The starting design was a nanobody (VHH) modelled against a bacterial FeoA family protein. Nothing here was measured: all structures and outcomes were computed.

Target sequence: MKKLNELQAGNVGKVQSIGGDVHFQSRITSIGLTPGSIVEIVQNKRKRPLLIYSRDSLIAINRKDAELIEMKGN

Starting nanobody: QVQLVESGGGMVQPGGSLRLSCAASGFTFSDHEMSWVRRAPGKGPEWVSTISEDGSYKSYAESVEGRFTISRDNAKNTLYLQMNSLKPEDTALYYCAKLDLKDGVGVLDYWGQGTQVTVSS

Modelled complex:
């Protein structure tokens, strides 16, 4: 099972689970990212926040926090 | 109050060029990464390009790489997009967007009216 930060630009995936503490989970949910969400990786470069597309929104997530988001296999 | 005002759009033929500008006010422009985002009719937002605070890092969507150049002038609080070799597929309303990460997560915020780019023969 891959983490969100391990997907490459152009990859499309589905969120399996969101880890981290309650504060982080609340923030991620408030911007519209939940288990079952379909995401497309728009940009994933070293030392840069991940930029993803989901549900008509462009979302930025720092790389360390993207490690807390598990993606469904393949 | 944050304001982003886009300008420089217009109608051009395929292969033409346009230079878009975004005048920023209401925040410390040089402290923020800036992006261009576009919306074609009936479509969701498409990220186009991002530039770092000091301009040292630039990135582009694959569909525009090699044709578009993002730049900024922090002394004038202005963001630019030079668009060359324009294609009909580039037709869209173009917005500048400010990137704000709060606790490592955020959305690209666009507050302007956008500037229309139309590429047709």
């Amino acid at each position: 099972m891959k983490k969100l930060n391990e997907l490459q630009a152009g990859n499309v995936g589905k969120v399996q689970s969101i880890g981290g503490d309650v504060h982080f989970q609340s923030r991620i949910t408030s911007i519209g990212l939940t288990p079952g969400s379909i995401v497309e990786i728009v940009q994933n470069k070293r030392k840069r926040p991940l930029l993803i597309y989901s549900r008509d929104s462009l979302i930025a997530i720092n790389r360390k926090d993207a490690e807390l988001i598990e993606m469904k296999g393949n | 109050q944050v304001q982003l005002v886009e300008s420089g759009g217009g109608m051009v033929q395929p292969g033409g060029s346009l230079r878009l500008s975004c005048a920023a006010s209401g925040f410390t422009f040089s402290d923020h990464e800036m992006s261009w985002v576009r919306r074609a009719p009936g479509k969701g937002p498409e990220w186009v390009s991002t530039i770092s605070e000091d301009g040292s890092y630039k990135s582009y969507a694959e569909s525009v790489e090699g044709r578009f150049t993002i730049s900024r002038d922090n002394a004038k609080n202005t963001l630019y997009l030079q668009m060359n070799s324009l294609k009909p597929e580039d037709t869209a309303l173009y917005y500048c967007a400010k990137l704000d990460l709060k606790d490592g997560v955020g959305v690209l915020d666009y507050w302007g009216q956008g500037t229309q780019v139309t590429v047709s023969s």

Residues are numbered sequentially along each chain, not by an antibody scheme. The nanobody's CDR3 lay along a target strand, with G104, G106 and L108 forming backbone-to-backbone hydrogen bonds to target N62, A60 and L58. Binder V105 nestled among target I28, I31 and I61, while framework V37, P45 and W47 surrounded target L58. Salt bridges joined binder E33 to target R48 and binder R39 to target D56.

## Mutant 1: S59N and G104H

With S59N and G104H, the binder's predicted hold on the target loosened. S59 had hydrogen-bonded to target Q43, and G104 to target N62. The mutant could not be placed reliably, so its contacts were unknown. The starting design remained the incumbent, the best design so far.

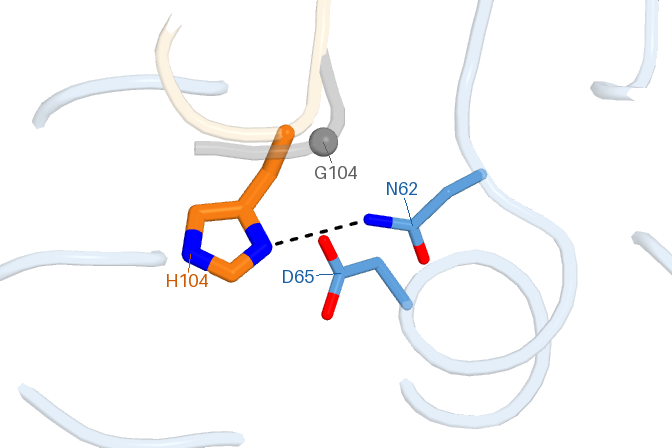
Binder edit G104H near target N62 and D65, with the old residue gray, the new one orange and target residues blue. Here and below, any dashes link polar atoms that lie close in one sampled model; a bond that most other predictions lack is treated as absent in the text.

## Mutant 2: Y57Q and G104S

The computed binding call for Y57Q with G104S was a loss. Y57 had rested against target K45 and R48, and no dependable model showed what glutamine did instead. Either losing the ring or adding a side chain beside target N62 could have been responsible.

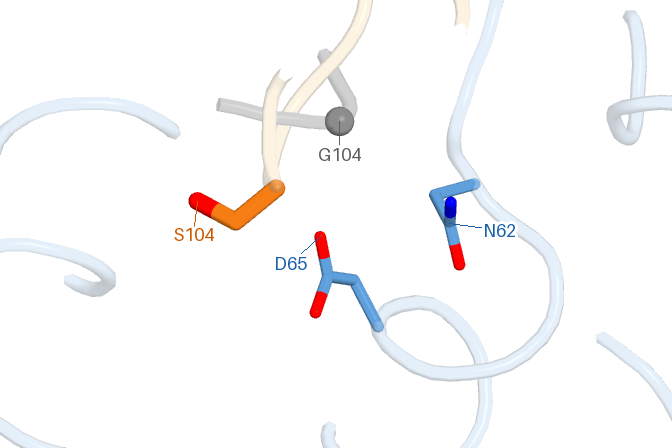
Binder edit G104S with target N62 and D65.

## Mutant 3: Y57L and G106K

In brief, the prediction for Y57L with G106K was far worse. No trustworthy complex emerged. G106 had paired with the backbone of target A60, where a long lysine may not have fitted, but the Y57 ring was removed too.

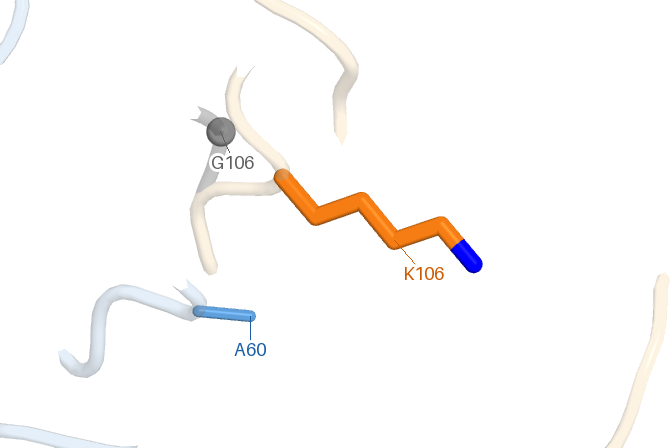
Binder edit G106K beside target A60.

## Mutant 4: S59A and G104W

The S59A and G104W mutant was compared with the incumbent, and its predicted binding was worse. Its position on the target was uncertain. Alanine lacks the hydroxyl that had reached target Q43, and tryptophan may have crowded the backbone pairing with target N62.

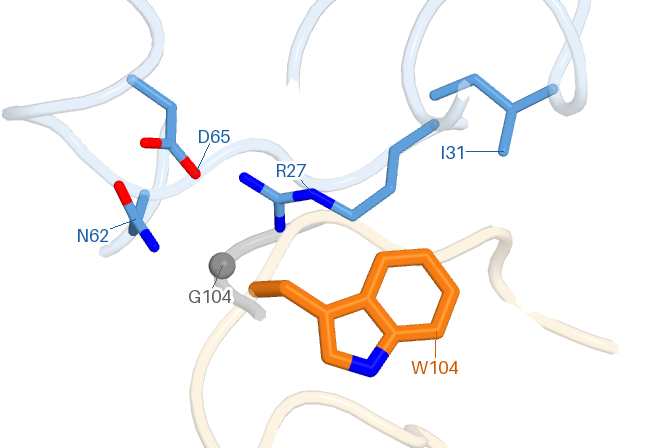
Binder edit G104W with target R27, I31, N62 and D65.

## Mutant 5: G104N and V107K

With G104N and V107K, the modelled hold weakened. V107 had only grazed target L58 and I59, and the new contacts could not be established. The loop may have needed glycine's backbone freedom at 104, or tolerated a charge poorly beside those nonpolar residues.

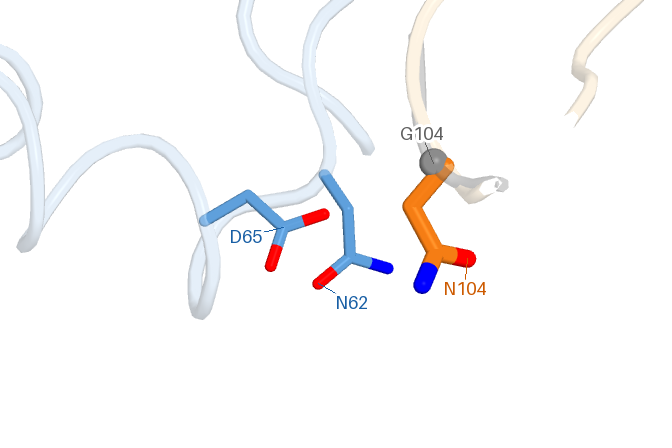
Binder edit G104N near target N62 and D65.

## Mutant 6: D103Y and V107L

The computed binding call for D103Y with V107L was a large gain. D103 had leaned on target R27, whereas tyrosine lay against both H23 and R27 on the target helix. The longer L107 reached target I31. Nearby, binder D100 gained a backbone hydrogen bond to target R27, binder K102 settled against that arginine, and binder V105 met target F24.

Fuller coverage of the helix probably explained the gain, since an aromatic ring suits the flat faces of histidine and arginine, and leucine suits isoleucine. Neither edit was tested alone, and both entered the new incumbent.

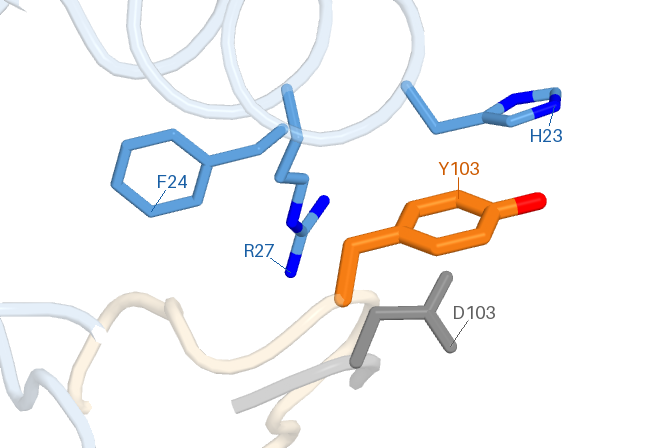
Binder edit D103Y with target H23, F24 and R27.

## Mutant 7: D100N and L101M

In a word, the prediction for D100N with L101M was better. N100 kept the backbone hydrogen bond to target R27. In the incumbent, L101 had contacted target A60, while methionine extended across target P49, A60, I61 and N62. Its flexible chain may have followed the surface more closely, although removing the charge at 100 could also have helped. Both edits were carried forward.

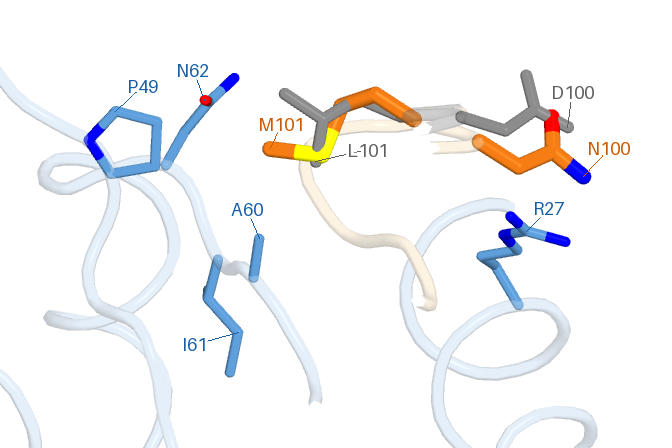
Binder edits L101M and D100N with target R27, P49, A60, I61 and N62.

## Mutant 8: Y57L and G106Y

Set against the incumbent, the Y57L and G106Y mutant was predicted to bind far worse. Y57 had covered target R48 and G106 had bonded to target A60, but the mutant found no reliable placement. As in mutant 3, bulk at 106 may have forced the backbones apart, though Y57L accompanied it both times.

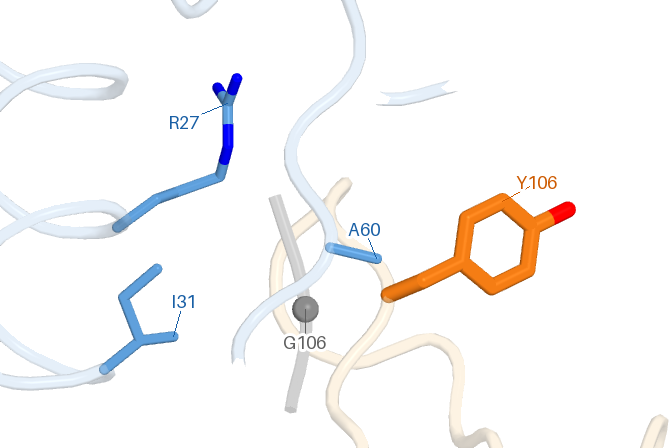
Binder edit G106Y with target R27, I31 and A60.

## Mutant 9: G104F and L108I

With G104F and L108I, the expected hold loosened sharply. L108 had sat against target L51 and L58, and both edited positions had made backbone bonds to the target strand. The new model was too uncertain to interpret. A ring at 104 or branching close to the backbone at 108 might have disturbed that pairing.

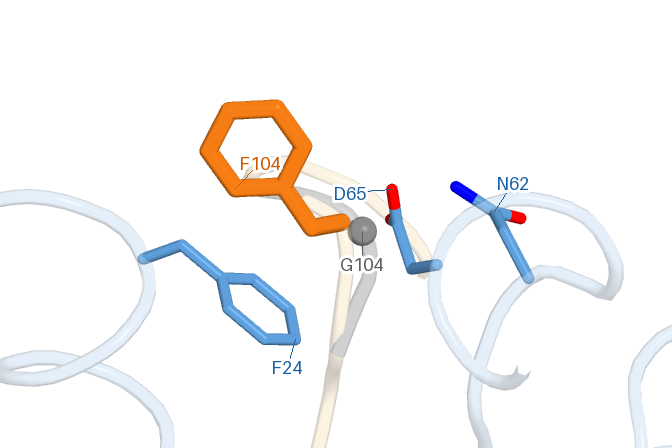
Binder edit G104F near target F24, N62 and D65.

## Mutant 10: S52T and D109E

For S52T with D109E, the computed binding call was a gain. Neither original residue had a lasting target contact. Afterwards T52 only brushed target R48, and E109 still had no consistent partner, so the contacts did not explain the result. Both edits joined the incumbent.

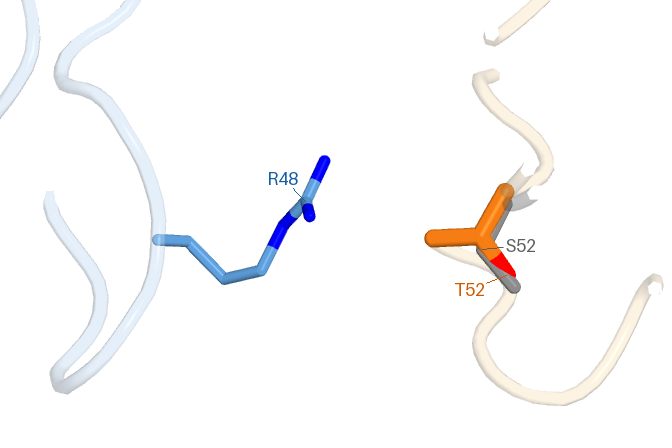
Binder edit S52T beside target R48.

## Mutant 11: E33K and V105I

Put briefly, E33K with V105I was predicted to be far worse. E33 had formed the salt bridge with target R48, and V105 had filled a hollow lined by target F24, R27, I28, I31 and I61. No credible bound arrangement was found. Lysine would plausibly repel R48, and isoleucine may have overfilled the hollow.

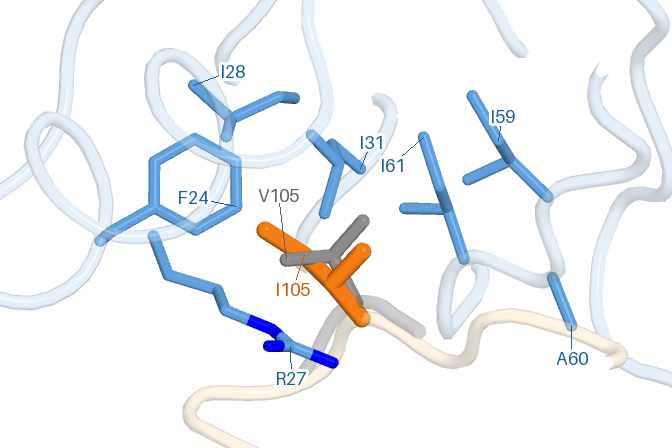
Binder edit V105I among target F24, R27, I28, I31 and I61.

## Mutant 12: T52Q and K102W

The T52Q and K102W mutant was weighed against the incumbent, and its modelled binding was worse. Q52, like threonine, merely skimmed target R48, while W102 made less contact with target R27 than lysine had. Binder Y103 gained a backbone bond to R27 as N100 lost its own, and binder L107 reached target I59. However, binder L99 and M101 drew away from target A60 and P49, respectively, suggesting an unfavorable shift in the loop.

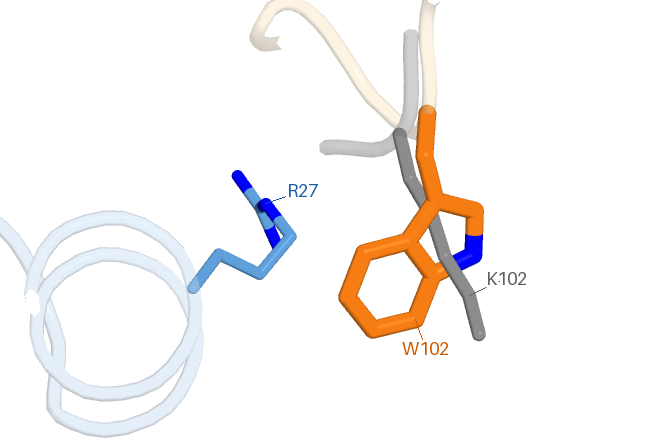
Binder edit K102W beside target R27.

## Mutant 13: Y103H and L108F

With Y103H and L108F, the predicted hold became much looser. The smaller H103 kept target H23 but lost R27. F108 still lay against target L51 and L58, but without the backbone bond to L58. Binder M101 left target P49 and A60, and binder V105 left target I61, although binder K102 gained a backbone bond to target R27. The pair seemed to pry CDR3 from the strand while covering less of the helix.

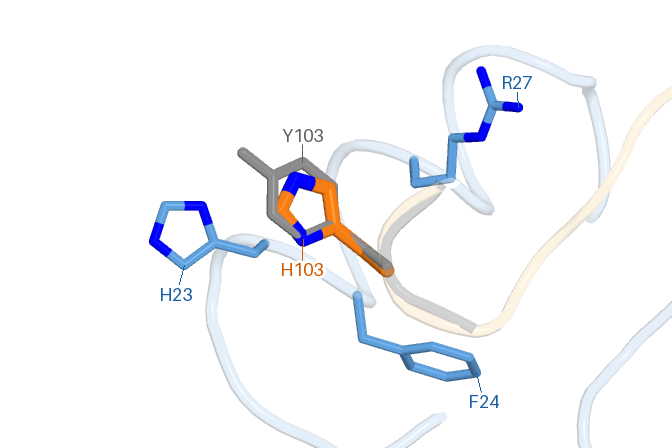
Binder edit Y103H with target H23, F24 and R27.

## Mutant 14: E33D and L108V

The computed binding call for E33D with L108V was a loss. Aspartate kept the charge but lost the salt bridge to target R48, probably for lack of reach. V108 retained its backbone bond and side-chain contact with target L58 but missed target L51. In the binder framework, V37 and P45 came off target L58. P45 also stopped packing against target Y53, although it and binder W47 gained backbone hydrogen bonds to that tyrosine.

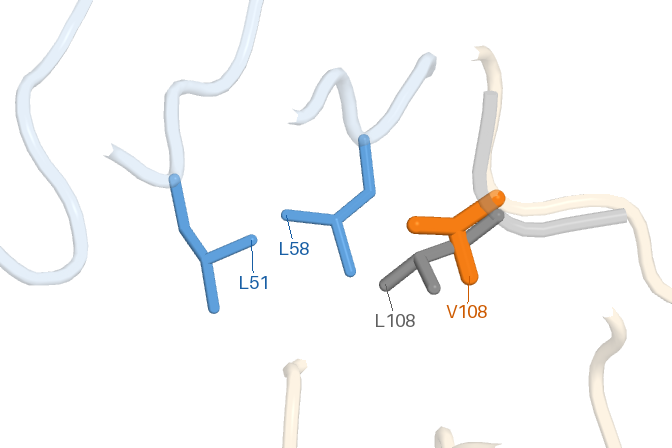
Binder edit L108V with target L51 and L58.

## Mutant 15: E53Q and K102E

In a word, the prediction for E53Q with K102E was neutral. Position 53 had no persistent target contact either way, and E102 rested on target R27 as lysine had. That contact may have depended more on a flexible chain than on charge. Neither edit was kept.

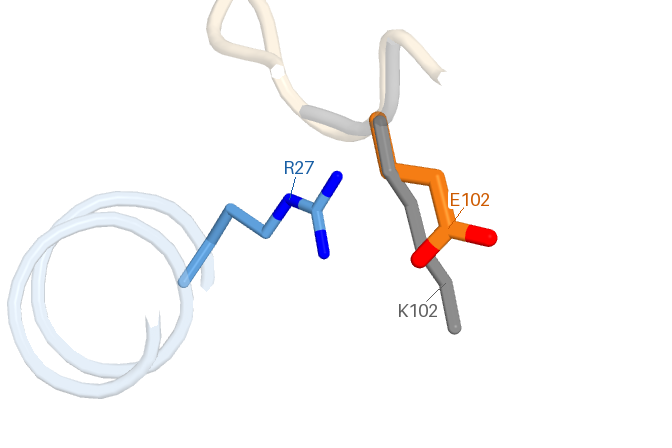
Binder edit K102E beside target R27.

## Mutant 16: Y57M and L108V

Compared with the incumbent, the Y57M and L108V mutant was expected to bind worse. M57 preserved the contact with target R48. V108 again fell short of target L51, binder V37 and P45 again left target L58, and binder M101 lost target P49. The echo of mutant 14 suggested that leucine's length supported this nonpolar cluster, though L108V was never tested alone.

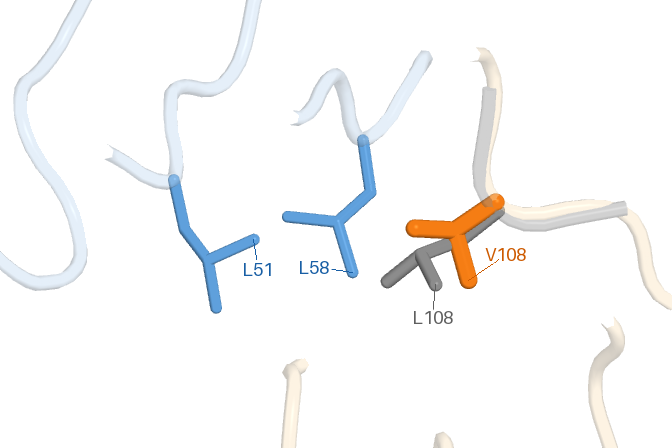
Binder edit L108V near target L51 and L58.

## The resulting design

The best design was mutant 10, which carried S52T, D100N, L101M, D103Y, V107L and D109E and was predicted to bind far better than the start.

Final sequence: QVQLVESGGGMVQPGGSLRLSCAASGFTFSDHEMSWVRRAPGKGPEWVSTITEDGSYKSYAESVEGRFTISRDNAKNTLYLQMNSLKPEDTALYYCAKLNMKYGVGLLEYWGQGTQVTVSS

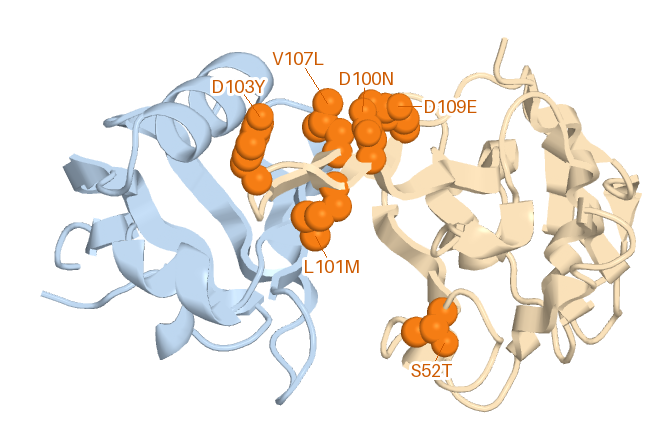
The final complex, with the target pale blue, the binder pale orange and side chains that differ from the start as orange spheres.

## What this target wants

The predictions favored a CDR3 that paired with the target strand at L58, A60 and N62 while covering the neighboring helix. On the strand, that meant binder glycines at 104 and 106, leucine at 108 and a flexible nonpolar methionine at 101. On the helix, it meant binder tyrosine at 103 against target H23 and R27, valine at 105 in the hollow, and leucine at 107 against target I31. Binder position 102 accepted a flexible chain of either charge.

Outside CDR3, the favored design kept V37, P45 and W47 around target L58, R39 opposite target D56, and E33 and Y57 at target R48.

Because edits came in pairs, these preferences remain inferences. The predictions argued against replacing either glycine, resizing or rebranching L108, shortening E33 or reversing its charge, removing the ring at 57, shrinking Y103, and adding bulk at 102 or 105.